Side-chain replacements in a nanobody designed against peptide methionine sulfoxide reductase

The target was peptide methionine sulfoxide reductase from Mycobacteriaceae, possibly a single domain of the protein.

Target sequence: MVERVPEGWTRAIYNGRTYGLARTTRAGGRSIAIFAEELGGTDLISANVYRTVAADHLRACEMPTAKVLAFLRAWTPA

Starting nanobody, numbered sequentially along the chain: QVQLVESGGGLAKPGGSLRLSCVATGTSLRISPLGWYRQAPGKDRELVAEIGAGGERYYADSVKGRFTISRDDAKNAVYLQMSDLKSEDTAVYYCNIFQFLRRGERLGAVDYWGQGTRVTVSS

Backbone model:
Amino acid sequence: MVERVPEGWTRAIYNGRTYGLARTTRAGGRSIAIFAEELGGTDLISANVYRTVAADHLRACEMPTAKVLAFLRAWTPA
Amino acid sequence: QVQLVESGGGLAKPGGSLRLSCVATGTSLRISPLGWYRQAPGKDRELVAEIGAGGERYYADSVKGRFTISRDDAKNAVYLQMSDLKSEDTAVYYCNIFQFLRRGERLGAVDYWGQGTRVTVSS
């Protein structure tokens, strides 16, 4: 799911609105930071993914995990 | 104008404990991943521990079970409790804040670093 998000900044479309979507890989690949902000609006997506040998652990930042997952599933390149 | 000040380093014996502290000014820690890294002489800086805004903690395999990262957003601080210290833990320890900041129409990634606090573990 997070694999679809390119490293760095990209413009995204979600629910008919445009977002700036950023991904930064940290800690040698063990930590991935995700942030998206609605351009010209107020919506935000913020989460961290922690990669272990067994699994990826997504942690939404002060928002429901379902909100982040819905965005990550449905966004498309602008 | 973001500043990170580490403290709590020093000399310890094997099996001992130290608590590292990092206090930030010029930004809020509340929504940022916070980390502790270390650099031993002749080696690259490596991640020791990270705590996310949602409270998820990550530890390098070499410190798991011995070190605990925590955060106190009211004091704008992050801590590393180090127990069962080994000579291999000898390094300069750096506090880290990661943030996305607006740069024009885009967001750029920024890491802020402290000056470091030295930890020496020897008999």
């Amino acid at each position: 799911m997070v694999e679809r998000v390119p490293e760095g900044w990209t413009r995204a479309i979600y629910n008919g609105r445009t977002y700036g979507l950023a991904r930064t890989t940290r800690a040698g690949g063990r930590s991935i930071a995700i942030f998206a902000e609605e351009l010209g609006g107020t919506d935000l997506i913020s989460a961290n993914v922690y990669r272990t040998v067994a699994a990826d652990h997504l942690r939404a930042c002060e928002m429901p995990t379902a909100k982040v997952l819905a965005f990550l599933r449905a966004w498309t390149p602008a | 104008q973001v500043q990170l000040v580490e403290s709590g380093g020093g000399l310890a014996k094997p099996g001992g404990s130290l608590r590292l502290s990092c206090v930030a000014t010029g930004t809020s820690l509340r929504i940022s991943p916070l980390g502790w890294y270390r650099q031993a002489p002749g080696k690259d800086r490596e991640l020791v521990a990270e705590i996310g805004a949602g409270g998820e903690r990550y530890y390098a395999d070499s410190v798991k079970g011995r070190f605990t990262i925590s955060r106190d957003d009211a004091k704008n601080a992050v801590y590393l409790q180090m127990s069962d210290l080994k000579s291999e833990d000898t390094a300069v320890y750096y506090c880290n804040i990661f943030q996305f900041l607006r740069r024009g129409e885009r967001l750029g990634a920024v890491d802020y670093w402290g000056q470091g606090t030295r930890v020496t573990v020897s008999s």

All structures and outcomes described here were computed, and none was measured in an experiment.

The first candidate carried F100W and L107I in CDR3. Phe100 had lain across target strand residues Ala22, Arg23, Thr24, Ala33 and Phe35, and Leu107 against Ala22 and Phe35. The modelled interface improved, and this candidate became the reference. Trp100 kept the phenylalanine's partners and also reached target Ile34, while Ile107 met Phe35 and Glu37. The broader indole probably covered more of this surface, where small alanines leave room for a ring, although the two replacements were not separated.

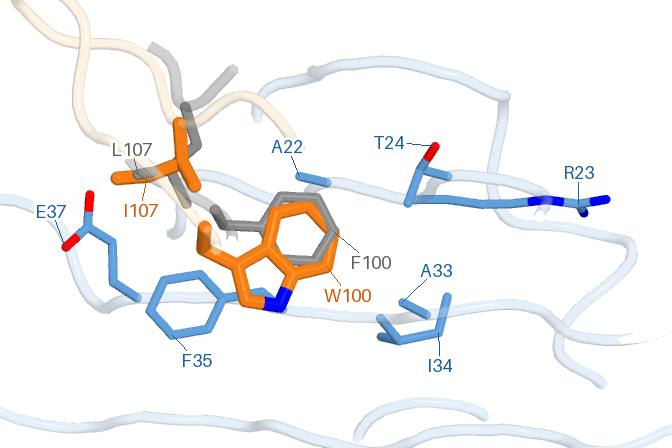
F100W and L107I around target Ala22, Ala33, Ile34, Phe35 and Glu37, with old side chains in gray, new ones in orange and target residues in blue. In every panel, a dashed line is a polar contact in that particular model; some don't hold up in repeat predictions, and the text doesn't count them.

I107T and A109I were next introduced into CDR3, where Ile107 had touched target Phe35 and Glu37, and Ala109 target Thr24. The predicted loss was large, and the nanobody could no longer be placed reliably. Threonine may have been too small and polar beside Phe35, or isoleucine too bulky beside Thr24.

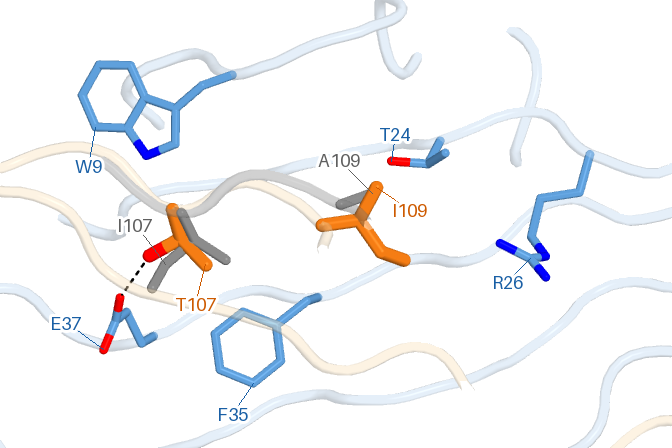
I107T and A109I with target Trp9, Thr24, Arg26, Phe35 and Glu37.

W100I replaced the CDR3 tryptophan that covered the target surface from Ala22 to Thr24 and from Ala33 to Phe35. The modelled interface deteriorated sharply, leaving no dependable binding arrangement. Since both phenylalanine and tryptophan had been accommodated, the site appeared to need a broad, flat ring and not merely a hydrophobic side chain.

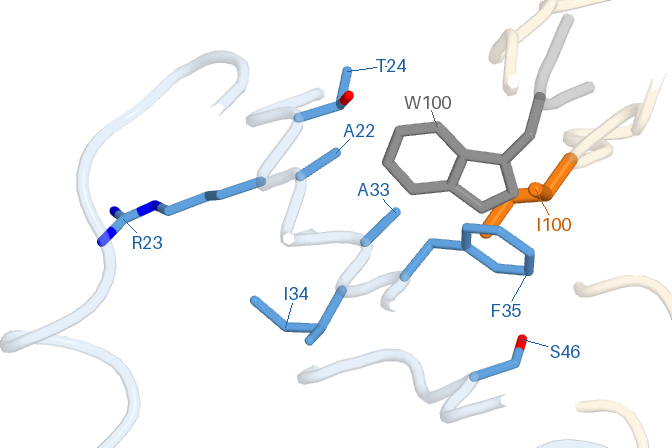
W100I with target Ala22 to Thr24 and Ala33 to Phe35.

In the following candidate, R106T shortened a CDR3 arginine that rested against target Trp9. The prediction was essentially unchanged, and the reference was kept. Thr106 still touched Trp9, suggesting that neither the length nor the charge of arginine was needed there.

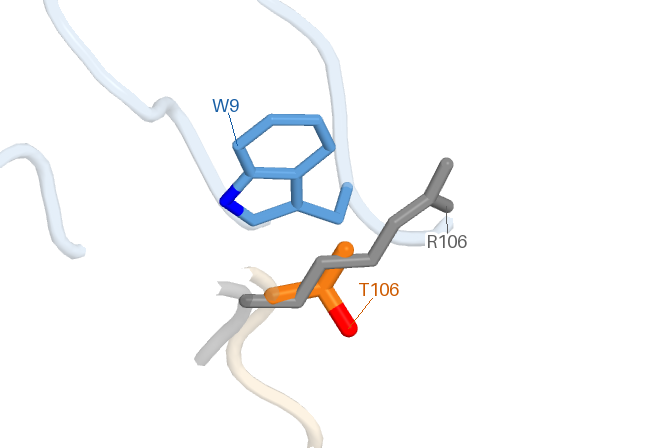
R106T beside target Trp9.

E56W in CDR2 was paired with N96E in CDR3. Glu56 had only grazed target Arg59, Ala60 and Glu62, and Asn96 had formed a hydrogen bond with target Arg26. There was no appreciable predicted gain or loss, so neither replacement was retained. Trp56 lay against target Tyr50, His57 and Arg59, and Glu96 made a salt bridge with Arg26. These contacts may have been offset by losses in the framework, including a salt bridge from binder Glu46 to target Arg30.

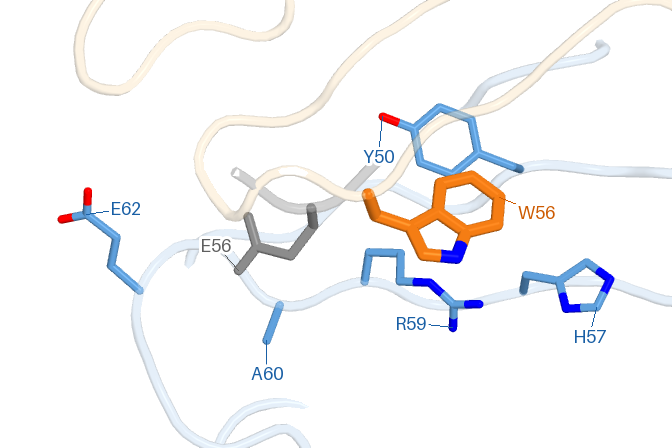
E56W with target Tyr50, His57, Arg59, Ala60 and Glu62.

Another candidate combined A53N in CDR2 with F98Y and W100E in CDR3. Ala53 had been in marginal contact with target Glu62, Phe98 had covered target Thr24, Arg26 and Ala33, and Trp100 had occupied the adjoining patch. A large predicted loss followed, and the complex could not be modelled with confidence. Putting a carboxylate on the largely nonpolar patch was a plausible cause, given the result of W100I, but the other replacements may have contributed.

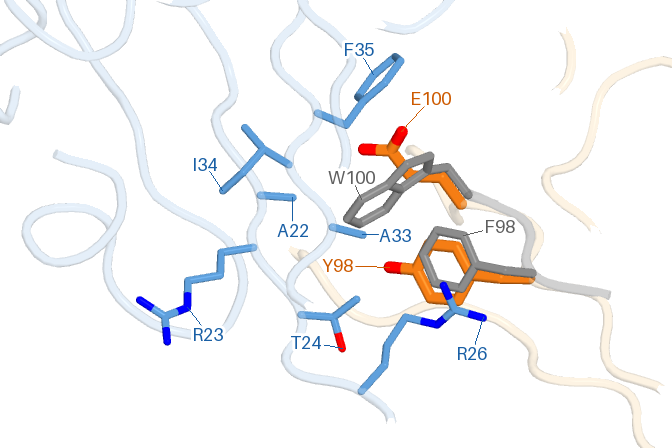
W100E and F98Y laid onto the earlier design's pose, with target Thr24, Arg26, Ala33 and Phe35.

I107S was examined alone, at the CDR3 position adjoining target Phe35 and Glu37. The modelled interface deteriorated severely, and the nanobody's position became uncertain. Leucine and isoleucine had both served here, whereas both candidates with a small hydroxyl side chain had fared badly, which pointed to a need for nonpolar bulk against Phe35.

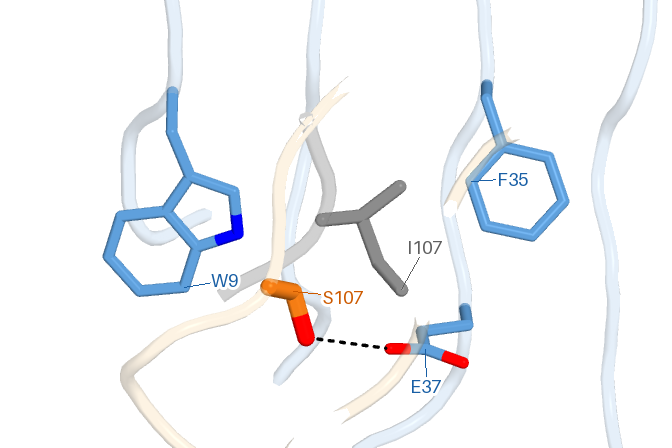
I107S with target Trp9, Phe35 and Glu37.

N96Q, F98H and R102A were then combined in CDR3. Asn96 had been hydrogen-bonded to target Arg26, Phe98 had lain over Thr24, Arg26 and Ala33, and Arg102 had formed a salt bridge with target Glu37. The result was a large predicted loss, with no credible docking geometry. Alanine could not preserve the salt bridge, and histidine offered a smaller, more polar ring, but the share of each replacement was unresolved.

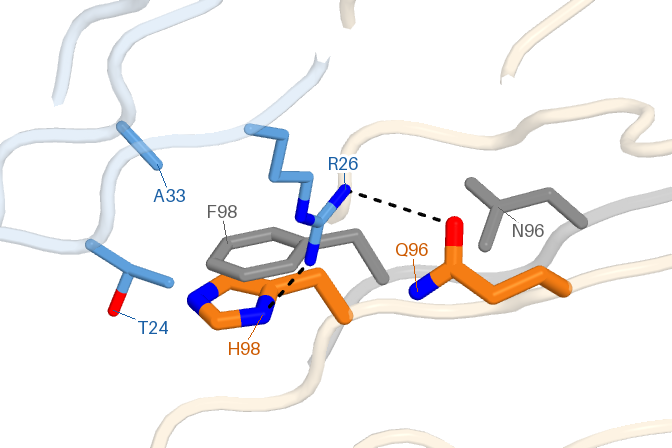
F98H and N96Q with target Thr24, Arg26 and Ala33.

P33N altered a CDR1 proline that had made only slight contact with target Asn48. It produced a predicted gain and was carried into the reference. Asn33 formed a hydrogen bond with Asn48, so the benefit probably came from giving this polar strand residue a partner that the proline ring could not provide.

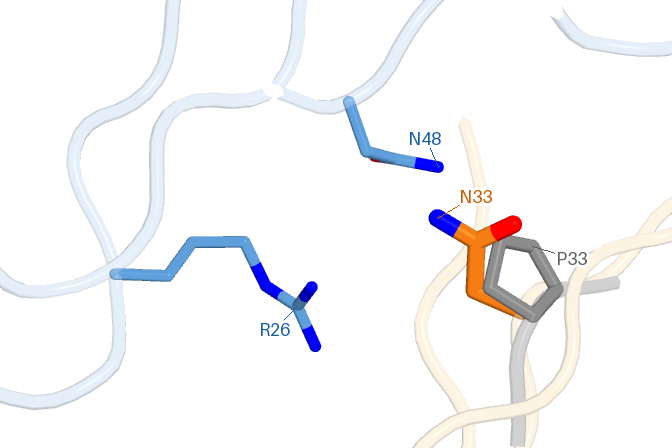
P33N with target Arg26 and Asn48.

D111E lengthened the CDR3 aspartate that formed a salt bridge with target Arg26. The modelled interface remained comparable, and the replacement was not adopted. Glu111 made the same salt bridge, presumably because the flexible arginine could meet a carboxylate at either length.

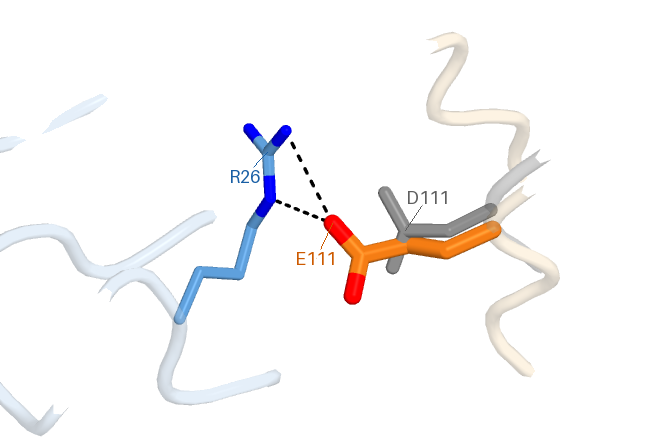
D111E beside target Arg26.

The next candidate contained W100M, R106M and D111Y, all in CDR3. Trp100 had spanned the patch around target Ala33 and Phe35, Arg106 had touched target Trp9, and Asp111 had paired with target Arg26. The predicted loss was severe, and no trustworthy complex emerged. Removal of the ring at position 100 and of the charge at 111 were likelier causes than the change at 106, which had already tolerated threonine.

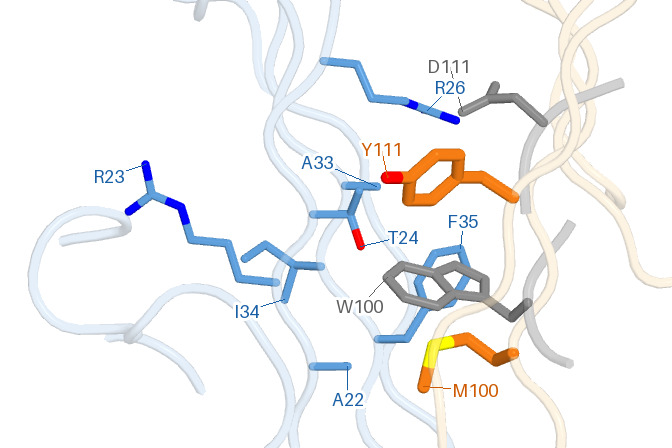
W100M and D111Y with target Thr24, Arg26, Ala33 and Phe35.

G54E and Y58R in CDR2 were tested with D111E in CDR3. Gly54 had scarcely reached target Glu62, Tyr58 had rested on target Tyr50, and Asp111 had bridged to target Arg26. The modelled interface deteriorated greatly. Glu54 pressed against the like-charged Glu62, Arg58 still touched Tyr50, and Glu111 kept its salt bridge, but binder Glu50 lost a hydrogen bond to Tyr50. Because D111E alone had been neutral, charge repulsion at 54, loss of the ring at 58, or both were probably responsible.

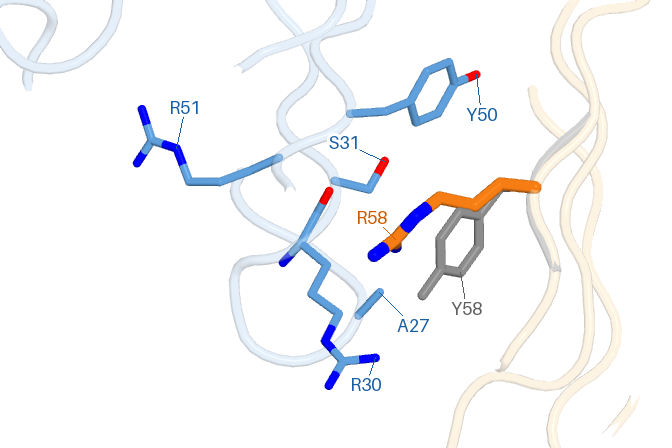
Y58R with target Arg30, Ser31 and Tyr50, the old binder being laid onto the new pose.

N96T replaced the CDR3 asparagine that was hydrogen-bonded to target Arg26. This gave a predicted loss. Thr96 hardly contacted Arg26, and new CDR2 contacts with target His57 and Arg59 did not compensate. Asparagine and glutamate had both engaged the arginine, so threonine was probably too short to do so.

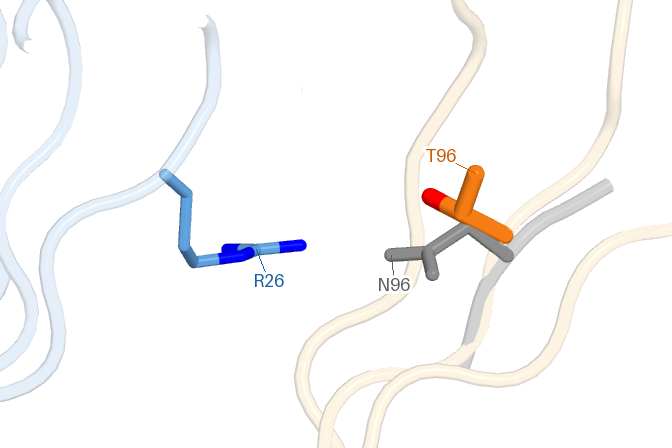
N96T beside target Arg26.

I31F in CDR1 was combined with R57T and Y58W in CDR2. Ile31 had no persistent target contact, Arg57 had brushed target Arg59, and Tyr58 had lain against target Tyr50. The modelled interface improved, and all three replacements entered the reference. Phe31 also lacked a stable partner, but Thr57 made a backbone hydrogen bond to Arg59, and Trp58 spread over target Tyr50, Thr52, His57 and Arg59. Wider aromatic coverage and removal of a positive charge near Arg59 could each have helped, though neither was isolated.

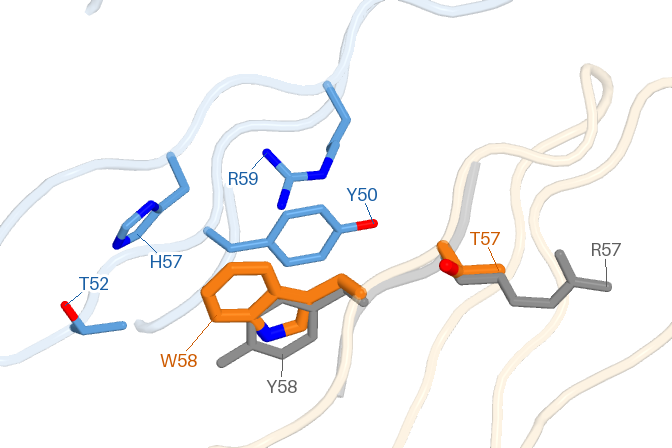
Y58W and R57T with target Tyr50, Thr52, His57 and Arg59.

A53P changed the CDR2 alanine at the edge of target Glu62. A predicted gain resulted, and this candidate became the reference. Pro53 fitted against Cys61 and Glu62 in a target loop, and binder Arg30 regained a salt bridge with Glu62 seen in the starting design. The proline ring probably added contact surface while stiffening CDR2 in a suitable shape.

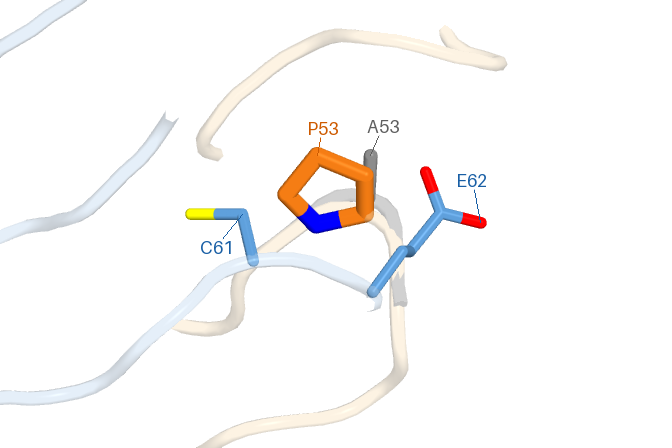
A53P with target Cys61 and Glu62.

E56M and T57E in CDR2 were then joined with R106W in CDR3. Glu56 by now ran along target Arg59, Ala60 and Cys61 and was hydrogen-bonded to the Glu62 backbone, Thr57 had its backbone bond to Arg59, and Arg106 touched target Trp9. The modelled interface deteriorated. Met56 shifted toward target Asn48 and Tyr50 while still touching Arg59, Glu57 held no lasting contact, and Trp106 stayed on Trp9. The loss of both CDR2 hydrogen bonds and of binder Arg30's salt bridge probably outweighed the new contacts made by CDR3.

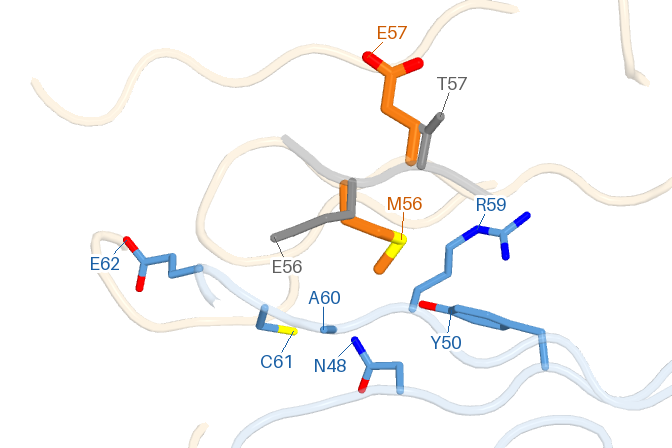
E56M and T57E with target Asn48, Tyr50 and Arg59 to Glu62.

A further candidate carried R30F in CDR1 with E50Y and P53Y in CDR2. Binder Arg30 had paired with target Glu62, binder Glu50 had formed a salt bridge with target Arg26 and a hydrogen bond with target Tyr50, and Pro53 had adjoined Cys61 and Glu62. The predicted loss was large. Phe30 found no consistent partner, while the new tyrosines at 50 and 53 made hydrogen bonds to target Arg26 and Ser46, respectively. These apparently could not make up for the missing salt bridges and the lost bond from binder Glu56 to the Glu62 backbone.

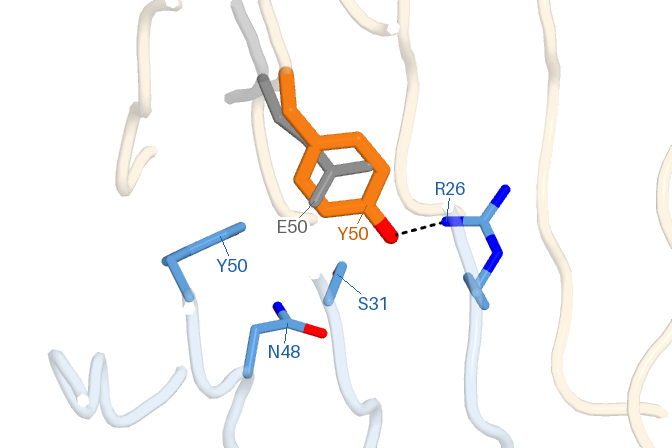
E50Y with target Arg26, Ser31, Asn48 and Tyr50.

W58S replaced the CDR2 tryptophan lying over target Tyr50, Thr52 and His57. The modelled interface deteriorated markedly. Ser58 reached only Tyr50, and binder Leu47, Pro53 and Glu56 also lost contacts. The large ring therefore seemed both to cover this surface and to steady the neighbouring residues.

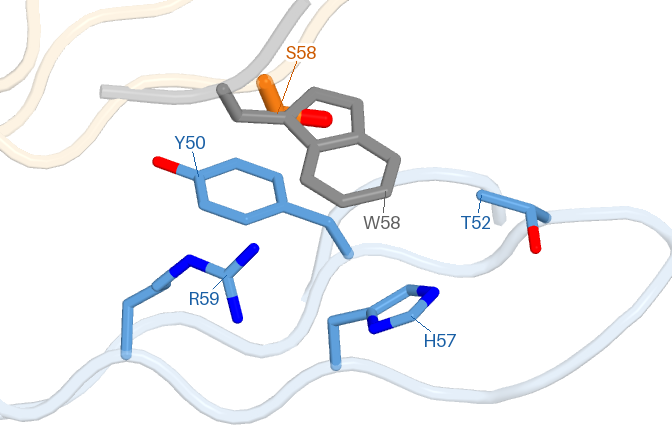
W58S with target Tyr50, Thr52, His57 and Arg59.

The best design overall was the reference established by A53P, carrying I31F, P33N, A53P, R57T, Y58W, F100W and L107I. Its interface was modelled with confidence and represented a large predicted gain over the starting nanobody.

Final sequence: QVQLVESGGGLAKPGGSLRLSCVATGTSLRFSNLGWYRQAPGKDRELVAEIGPGGETWYADSVKGRFTISRDDAKNAVYLQMSDLKSEDTAVYYCNIFQWLRRGERIGAVDYWGQGTRVTVSS

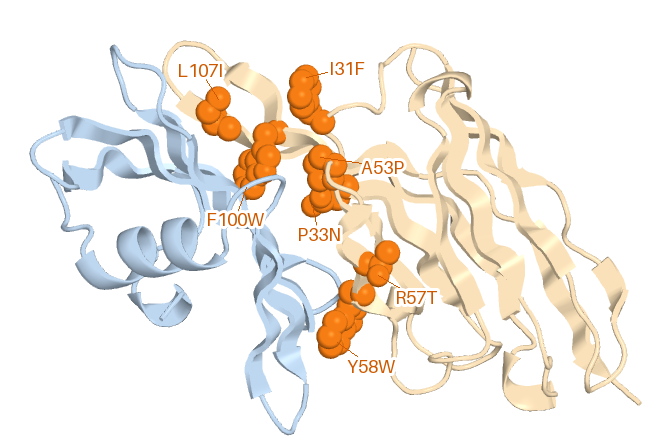
The whole final complex, with the target in pale blue, the binder in pale orange and side chains that differ from the start as orange spheres.

The predictions favored a binder that covered two areas of the target's strands with large rings. These were Trp100, flanked by Phe98 and the nonpolar Ile107, on the patch around target Thr24, Ala33 and Phe35, and Trp58 over target Tyr50, Thr52 and His57. Around them, the preferred design met target Arg26 with acids at binder positions 50 and 111 and with Asn96, and met target Glu62 and Glu37 with Arg30 and Arg102. It also offered Asn33 to target Asn48 and followed the Arg59 to Glu62 segment with Pro53, Glu56 and Thr57. Position 106 tolerated threonine, and either acid served at 111. The predictions disfavored a nonaromatic residue at 100, serine at 58, a small polar residue at 107 and threonine at 96. On the weaker evidence of combined replacements, they also argued against placing an acid beside target Glu62 or exchanging salt bridges for aromatic bulk.